# Designing a Minibinder for a Phage Head Closure Protein

The target is a phage head closure protein from *Herbaspirillum*.

Target sequence: MRAGKLNQRITIQSRSAANDSVGQRVLVWSEFARIWSDVRLQNGKGVVTAGREAGVIAGSMRIRPRSDLSSDMRILWGGQIFDIKAIVPFPDGMRDCMDLVVESGANNG

Starting minibinder sequence: PLSFVEFVIKELEENLKEYKENKVFKEFLKEFKKEFKNTKKKLSLKEIYKIIDKAEDIAYEIKKKMKGGIELLNMIIDFVKKAVYKFARQ

The two are predicted to dock like this:
């Protein structure tokens, strides 16, 4: 994979549990990293299941390899929130990148 | 012995010699030096990731400011990553 193809900026967020003033646990999203990515989304007709609604976007975000990401993180890009469905190291046998399989619009909460 | 900043800048200048006078490259070196001048010699893996993430942030801000240079900036980040790991192993 050529590094020049990483031309989009994505924000990766993680959450942590914190206690509020009455001892209840709340989830707080905070910035984990902002990194460059090759964003390849499939938001056209017939690419995803027939039940896909307008605004449901799926695809991959290719990044430089790293070992500190998990699927419970989320990604902000293009004004949208994406869930990480899978983390794929060495896609297509390429050892210089990894793919984040992502989806938006299915669960915007 | 070279500081973290001196080590990484030396690696960048050696590997990207043809860009020595390039405005994007010079701006990156300037901002990198400013950001990391007090970086300690022993780096954990978590600190290495944070350094690389911050370097990508610097590169992105330069891309915005100069409205270009994305291919060179990506090359710079690849060499920063290599240099940071090399520094950490010694």
């Amino acid at each position: 994979m050529r590094a020049g193809k990483l031309n989009q900026r994505i924000t990766i967020q993680s959450r942590s549990a914190a206690n509020d003033s009455v001892g209840q646990r709340v989830l707080v999203w905070s910035e984990f990293a902002r990194i460059w990515s090759d964003v390849r989304l499939q938001n056209g007709k017939g690419v995803v299941t027939a039940g896909r609604e307008a605004g449901v976007i799926a695809g991959s975000m290719r990044i430089r390899p790293r070992s500190d990401l998990s699927s419970d993180m989320r990604i902000l890009w293009g004004g949208q929130i994406f869930d990480i469905k899978a983390i794929v190291p060495f896609p297509d046998g390429m050892r210089d990148c990894m793919d984040l399989v992502v989806e938006s619009g299915a669960n915007n909460g | 012995p070279l500081s973290f900043v001196e080590f990484v800048i030396k690696e960048l200048e050696e590997n990207l010699k043809e860009y020595k006078e390039n405005k994007v490259f010079k701006e990156f070196l300037k901002e990198f030096k400013k950001e990391f001048k007090n970086t300690k010699k022993k780096l954990s893996l978590k600190e290495i990731y944070k350094i690389i993430d911050k370097a990508e942030d610097i590169a992105y801000e330069i891309k915005k400011k100069m409205k270009g240079g994305i291919e060179l900036l990506n090359m710079i980040i690849d060499f920063v990553k290599k240099a940071v790991y090399k520094f950490a192993r010694q």

Every structure and every outcome here is computed, not measured: each effect comes from comparing how a structure prediction model rates the interface before and after a swap.

## Round 1: Asp57 to Ala

Asp57 sits on the binder's third helix, where its negative side chain forms salt bridges with the target's Arg9 and Arg34, both on strands. Ala is small and uncharged.

The swap is expected to hurt, by a wide margin, and the baseline stays as it was. The model no longer settles on a reliable placement for residue 57, so no new contacts can be read. The likely reason is the lost negative charge opposite two arginines.

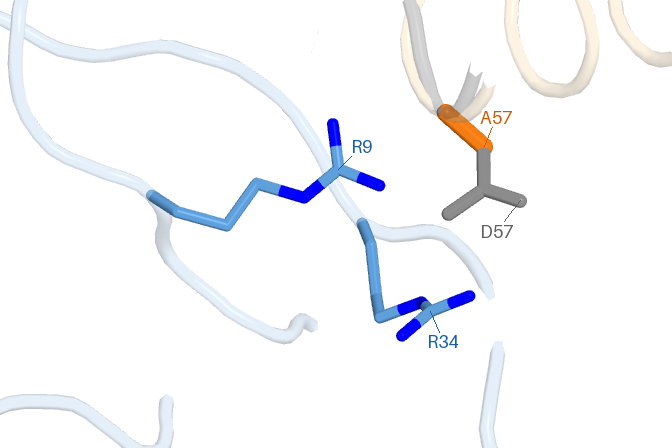
Asp57 to Ala laid onto the earlier design's pose, with the old side chain in gray, the new one in orange, and the target's Arg9 and Arg34 in blue. Each close-up shows one of several predicted models, with close polar atoms joined by dashes; the text counts only contacts that most of the models share.

## Round 2: Asp57 to Pro

The same binder position now takes Pro, in place of the Asp that pairs with the target's Arg9 and Arg34. Pro is uncharged and fits poorly inside a helix.

Predicted affinity is far lower, and the baseline holds. Again the interface around residue 57 cannot be placed with confidence. Pro probably costs the design the same charge pairing as Ala did, and it may also disturb the helix.

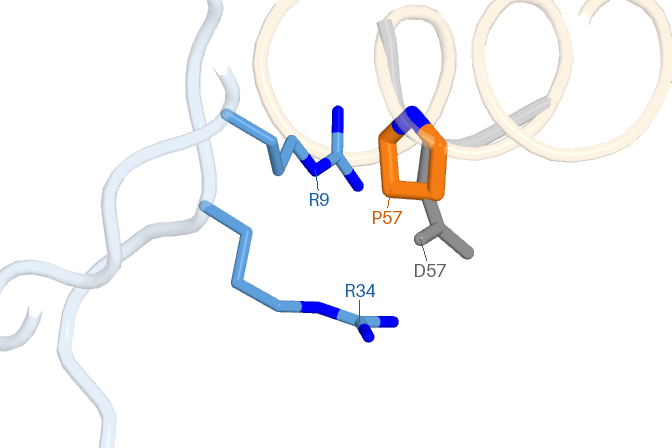
Asp57 to Pro laid onto the earlier design's pose, near the target's Arg9 and Arg34.

## Round 3: Ile52 to Phe and Ile70 to Ser

Ile52, on helix 3, has no steady contact with the target. Ile70, on helix 4, rests against the target's Asn7. This round makes the first side chain larger and the second small and polar.

Predicted binding is essentially unchanged, so the pair is not carried forward. Phe52 still has no steady target contact, and Ser70 only grazes Asn7 and Trp36. Elsewhere, the binder's Lys63 gains a hydrogen bond to the backbone of Asn7, while Glu56 loses its salt bridge with Arg64 and Lys81 its hydrogen bond to the backbone of Pro65. These gains and losses may roughly cancel.

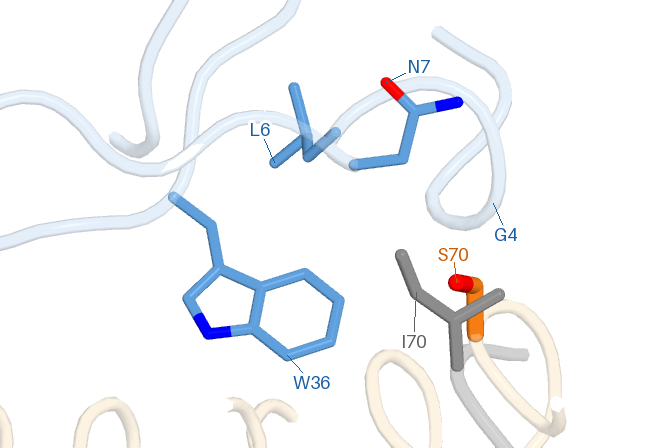
Ile70 to Ser, near the target's Gly4, Leu6, Asn7 and Trp36.

## Round 4: Glu71 to Arg

Glu71, on helix 4, makes slight contact with Gly4 in a target loop. The swap reverses its charge.

There is no real change in predicted binding, and the baseline keeps Glu71. Arg71 touches Gly4 just as lightly. With so little contact either way, the charge of this side chain probably matters little.

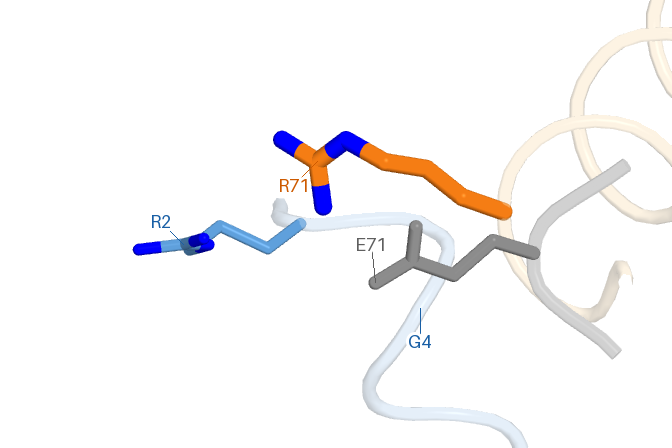
Glu71 to Arg, near the target's Arg2 and Gly4.

## Round 5: Tyr60 to Asp

Tyr60, on helix 3, lies against the target's Arg9 and Trp36. Asp is negatively charged and much shorter.

A large predicted loss follows, and Tyr60 stays in the baseline. The model gives no dependable position for Asp60. A plausible reason is reach: the short side chain may not cover the surface that Tyr did.

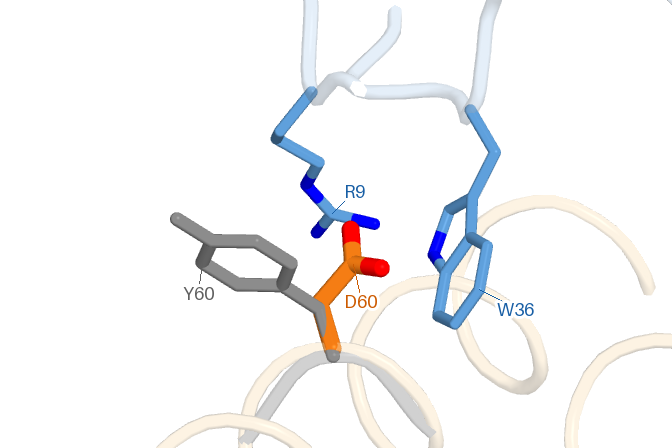
Tyr60 to Asp laid onto the earlier design's pose, near the target's Arg9 and Trp36.

## Round 6: Asp53 to Glu and Asp57 to Glu

Both residues are on helix 3. Asp53 forms a salt bridge with the target's Arg66, and Asp57 pairs with Arg9 and Arg34. Glu keeps the negative charge on a longer side chain.

Predicted affinity drops sharply, and neither swap is kept. No trustworthy contacts remain to read at either position. Since the charge is preserved, the extra length is the likely problem, though the round cannot say at which position.

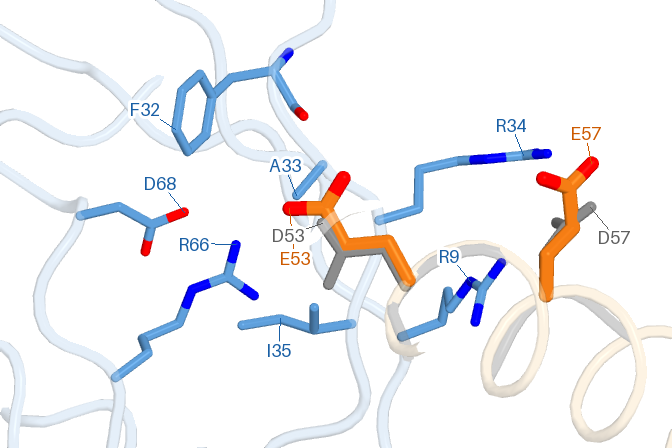
Asp53 to Glu and Asp57 to Glu laid onto the earlier design's pose, near target residues including Arg9, Arg34, Arg66 and Asp68.

## Round 7: Asp78 to Trp

Asp78, on helix 4, forms a salt bridge with the target's Arg64. Trp is large, aromatic and uncharged.

This swap is expected to hurt badly, and the baseline is untouched. The model cannot place Trp78 with any certainty. Losing the negative partner for Arg64 is a likely cause, and the added bulk may contribute.

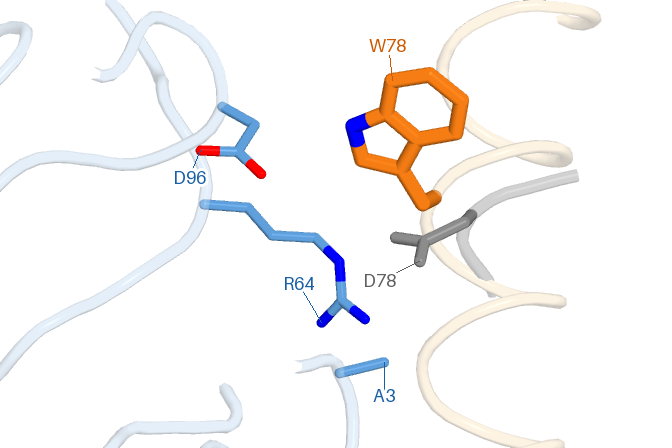
Asp78 to Trp, near the target's Ala3, Arg64 and Asp96.

## Round 8: Tyr49 to Trp

Tyr49, on helix 3, packs against the target's Arg66 and Asp68, and its side chain hydrogen-bonds to both the backbone and the side chain of Ser67. Trp is also aromatic, but bulkier and without Tyr's hydroxyl.

Predicted binding is reduced, plainly though not drastically, and Tyr49 remains. No contacts of Trp49 can be trusted. The missing hydroxyl, and with it the hydrogen bonding to Ser67, is a reasonable suspect.

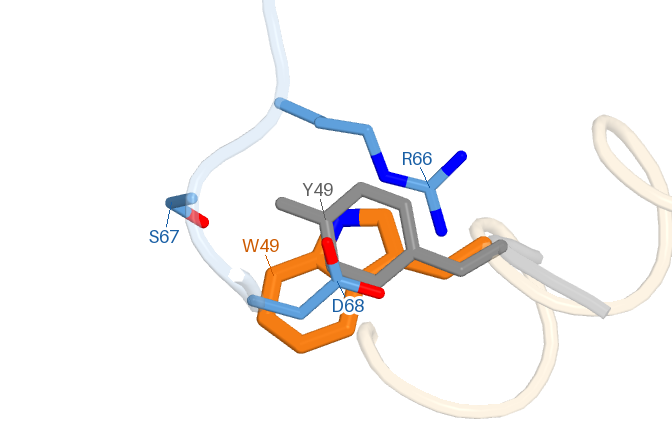
Tyr49 to Trp, near the target's Arg66, Ser67 and Asp68.

## Round 9: Glu56 to Arg and Asn74 to Gly

Glu56, on helix 3, packs on the target's Ile35 and Trp36, pairs with Arg64, and hydrogen-bonds through its side chain to the backbone of Trp36. Its own backbone also bonds to Arg9 and Trp36. Asn74, on helix 4, packs on Ala3 and Trp36 and hydrogen-bonds to Arg64 and to the backbones of Ala3 and Leu6.

The predicted loss is large, and both original residues stay. Neither new residue has a reliable placement. Arg56 brings positive charge close to Arg64, a likely source of repulsion, but the two swaps cannot be separated.

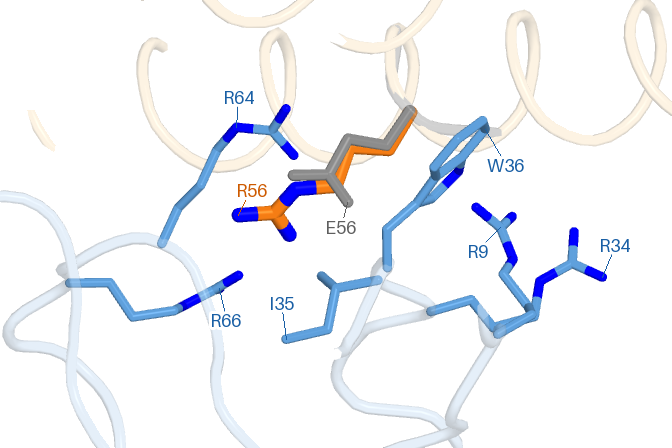
Glu56 to Arg laid onto the earlier design's pose, near target residues including Arg9, Trp36 and Arg64.

## Round 10: Lys81 to Phe

Lys81, on helix 4, hydrogen-bonds to the backbone of the target's Pro65, in a loop. Phe trades a charged chain for an aromatic ring.

Predicted affinity is higher, a plain gain, and Phe81 joins the baseline. The new side chain packs on Pro65, while the binder's Leu73 loses its packing on Trp36. A nonpolar ring probably suits the proline surface better than a charged lysine.

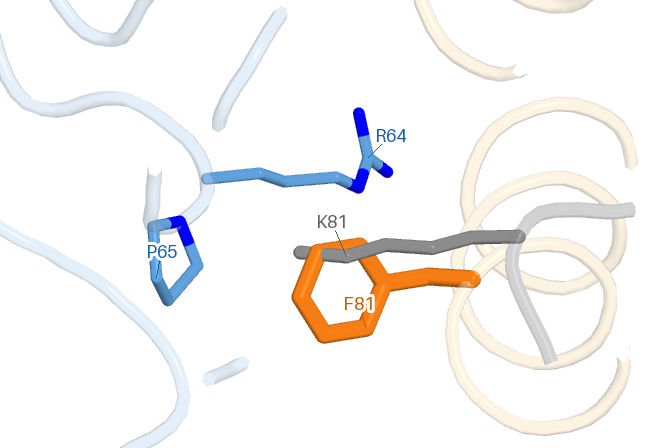
Lys81 to Phe, near the target's Arg64 and Pro65.

## Round 11: Asn74 to His

In the new baseline, Asn74 packs on the target's Ala3, Gly4 and Trp36 and hydrogen-bonds to Arg64 and to the backbone of Leu6. His is larger but can still hydrogen-bond.

The swap is expected to hurt, and Asn74 stays. His74 keeps the bonds to Arg64 and Leu6 and adds one to the backbone of Ala3. Glu56 gains a salt bridge with Arg9, but Ala59 loses its packing on Trp36 and Phe81 its packing on Pro65. The bulkier ring may shift its neighbors slightly.

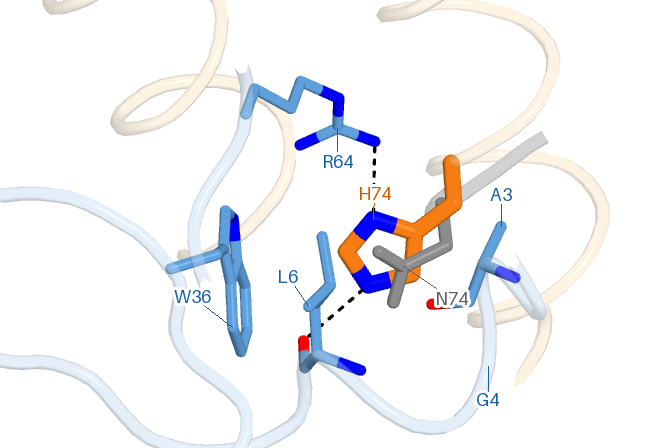
Asn74 to His, near the target's Ala3, Gly4, Leu6, Trp36 and Arg64.

## Round 12: Glu56 to Asp and Glu71 to Asp

Glu56 packs on the target's Ile35 and Trp36, hydrogen-bonds with Trp36 and pairs with Arg64. Glu71 grazes Gly4. Both swaps shorten the side chain and keep its charge.

Predicted binding is strongly reduced, and the baseline is unchanged. Neither Asp is placed with confidence. Shortening residue 56 could weaken its many contacts, but the round does not show which swap is responsible.

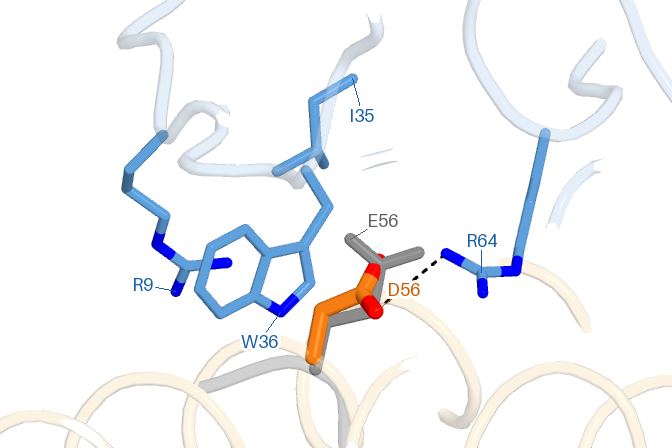
Glu56 to Asp, near the target's Arg9, Ile35, Trp36 and Arg64.

## Round 13: Tyr60 to Glu and Asp78 to Glu

Tyr60 packs on the target's Arg9 and Trp36, and Asp78 pairs with Arg64. One swap introduces a negative charge and the other lengthens an existing one.

A plain predicted loss results, and neither swap is kept. Glu60 still packs on Arg9 and hydrogen-bonds to Trp36. Glu78, however, loses its salt bridge and sits near the target's Asp96, which is also negative. That repulsion may explain the loss, although the swaps came together.

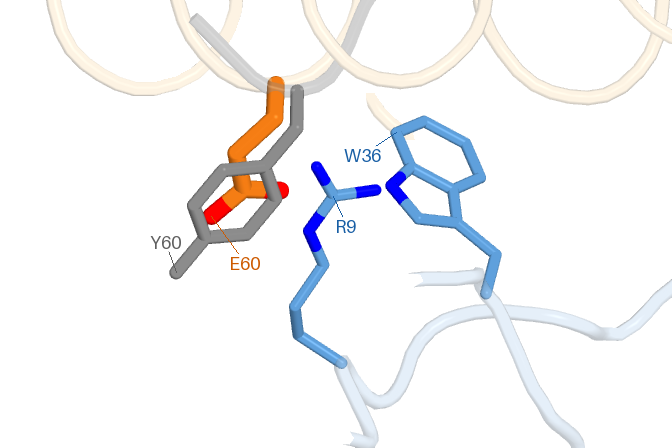
Tyr60 to Glu, near the target's Arg9 and Trp36.

## Round 14: Glu56 to Asp and Tyr60 to Glu

Two swaps seen earlier with other partners are now paired. Glu56 contacts the target's Ile35, Trp36 and Arg64, and Tyr60 packs on Arg9 and Trp36.

Predicted affinity is much higher, and both swaps enter the baseline. Asp56 keeps its salt bridge with Arg64 and its hydrogen bonds with Trp36, but no longer packs on Ile35. Glu60 packs on Arg9 and Trp36 and adds salt bridges with Arg9 and Arg34. The new charge pairing probably helps, though this round cannot divide the credit.

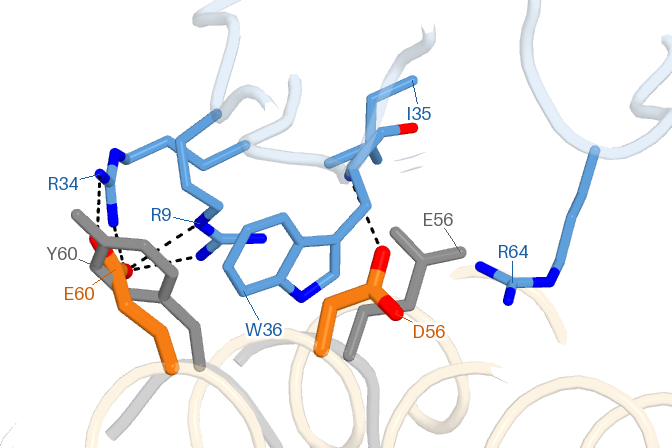
Glu56 to Asp and Tyr60 to Glu, near the target's Arg9, Arg34, Ile35, Trp36 and Arg64.

## Round 15: Ala55 to Ser

Ala55, on helix 3, has no steady contact with the target. Ser is slightly larger and polar.

The swap is expected to help, and Ser55 joins the baseline. It makes no steady target contact either, and the only listed change is that Asn74 stops packing on Ala3. The contacts do not explain this gain.

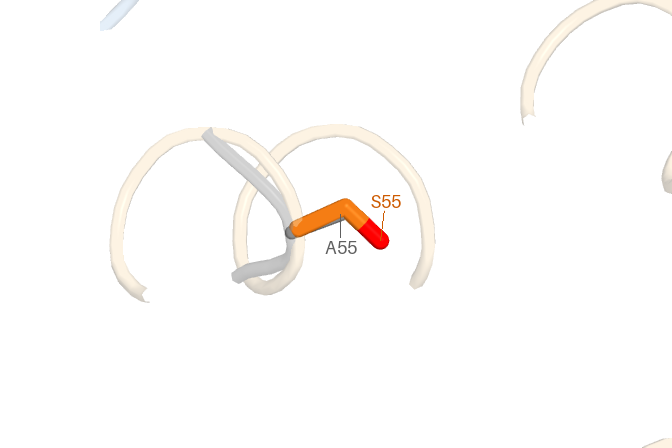
Ala55 to Ser, with no target residue close enough to be drawn.

## Round 16: Asp56 to Lys

Asp56 now forms a salt bridge with the target's Arg64, packs on Trp36 and hydrogen-bonds with it. Lys reverses the charge.

Predicted binding is far weaker, and Asp56 stays. The model finds no dependable arrangement for Lys56. Placing a positive charge near Arg64 is the likely trouble.

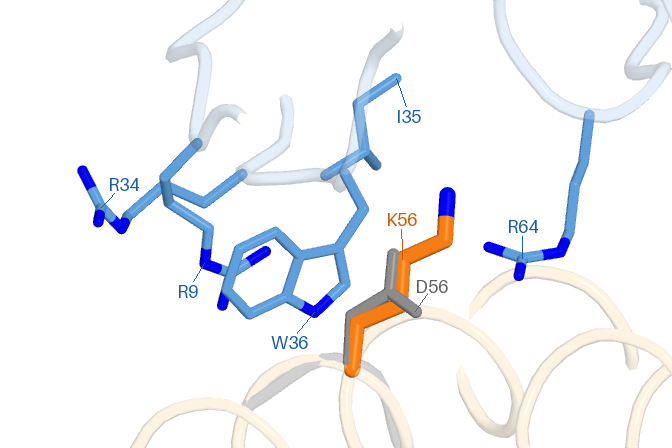
Asp56 to Lys laid onto the earlier design's pose, near the target's Arg9, Arg34, Ile35, Trp36 and Arg64.

## Round 17: Glu71 to Ser

Glu71 packs on the target's Gly4 in the current baseline. Ser is shorter and uncharged.

Predicted affinity is about the same, so Glu71 is retained. Ser71 only brushes Gly4. The contact evidently adds little in the model's view.

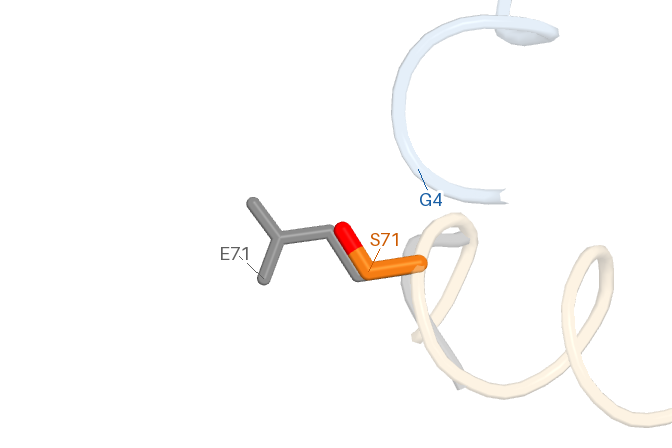
Glu71 to Ser, near the target's Gly4.

## Round 18: Leu45 to Glu and Asp57 to Gln

Leu45, on helix 3, lightly touches the target's Ser67, and Asp57 pairs with Arg9. The round puts a charge at 45 and removes one at 57.

The predicted loss is large, and the baseline stands. Neither new side chain can be placed reliably. Gln is polar but cannot form Asp's salt bridge, a likely contributor, while any share due to Glu45 remains unknown.

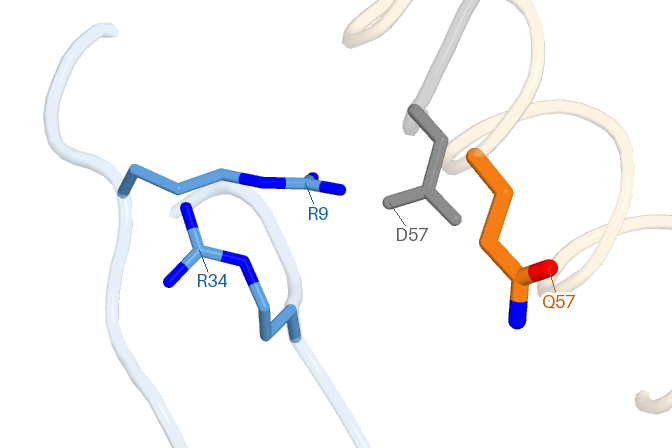
Asp57 to Gln, near the target's Arg9 and Arg34.

## Round 19: Asp56 to Glu

This swap restores the longer acid at 56, now beside Glu60. Asp56 pairs with the target's Arg64, packs on Trp36 and hydrogen-bonds with it.

Predicted affinity is lower, a plain loss, and Asp56 stays. Glu56 pairs with both Arg9 and Arg64, but Glu60 loses its salt bridges with Arg9 and Arg34. The two acids may compete for Arg9 when residue 56 is longer.

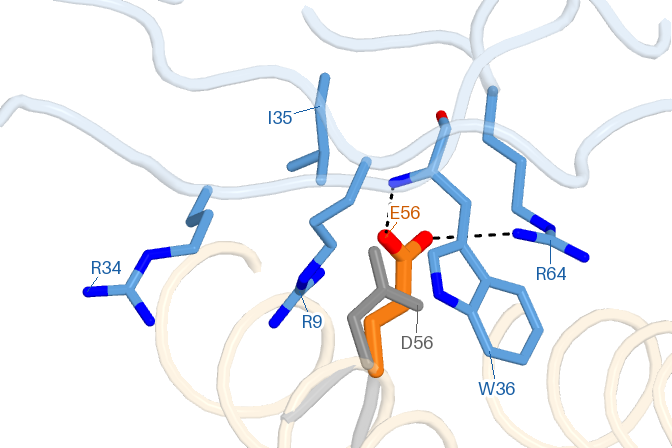
Asp56 to Glu, near the target's Arg9, Arg34, Ile35, Trp36 and Arg64.

## The best design and what this target wants

The best design carries Ala55 to Ser, Glu56 to Asp, Tyr60 to Glu and Lys81 to Phe, with a large predicted gain over the start.

Final minibinder sequence: PLSFVEFVIKELEENLKEYKENKVFKEFLKEFKKEFKNTKKKLSLKEIYKIIDKSDDIAEEIKKKMKGGIELLNMIIDFVFKAVYKFARQ

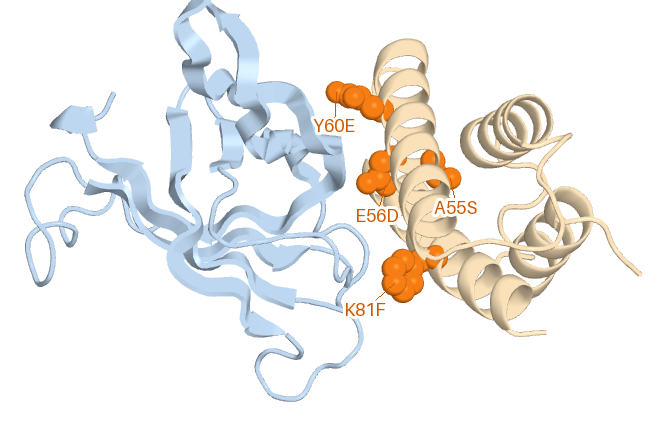
The whole final complex, with the target in pale blue, the binder in pale orange, and the side chains that differ from the start as orange spheres.

The predictions favor a binder that meets this target's arginines with well-placed negative charge. On helix 3, keep Asp57 facing Arg9: every replacement tried there fares far worse, though two came with a second swap. Asp56 and Glu60 work well together, covering Arg64, Trp36, Arg9 and Arg34. With Glu60 present, Asp56 is favored over Glu, and positive residues at 56 are best avoided. Asp at 60 did badly beside Glu56 and was never tested beside Asp56.

On helix 4, Asp78 suits Arg64. Trp there is predicted to be very harmful, and Glu is doubtful because it was tested only alongside another swap. Asn74 is favored over His for its polar contacts with Arg64 and the nearby loop. At 81, an aromatic ring against Pro65 is preferred to Lys.

Tyr49 is favored over Trp beside Ser67. Asp53 pairs with Arg66, but its importance was never isolated. Position 71 tolerates Arg or Ser, so it offers freedom rather than leverage. Ser55 is worth keeping on the prediction alone, without a contact to explain it.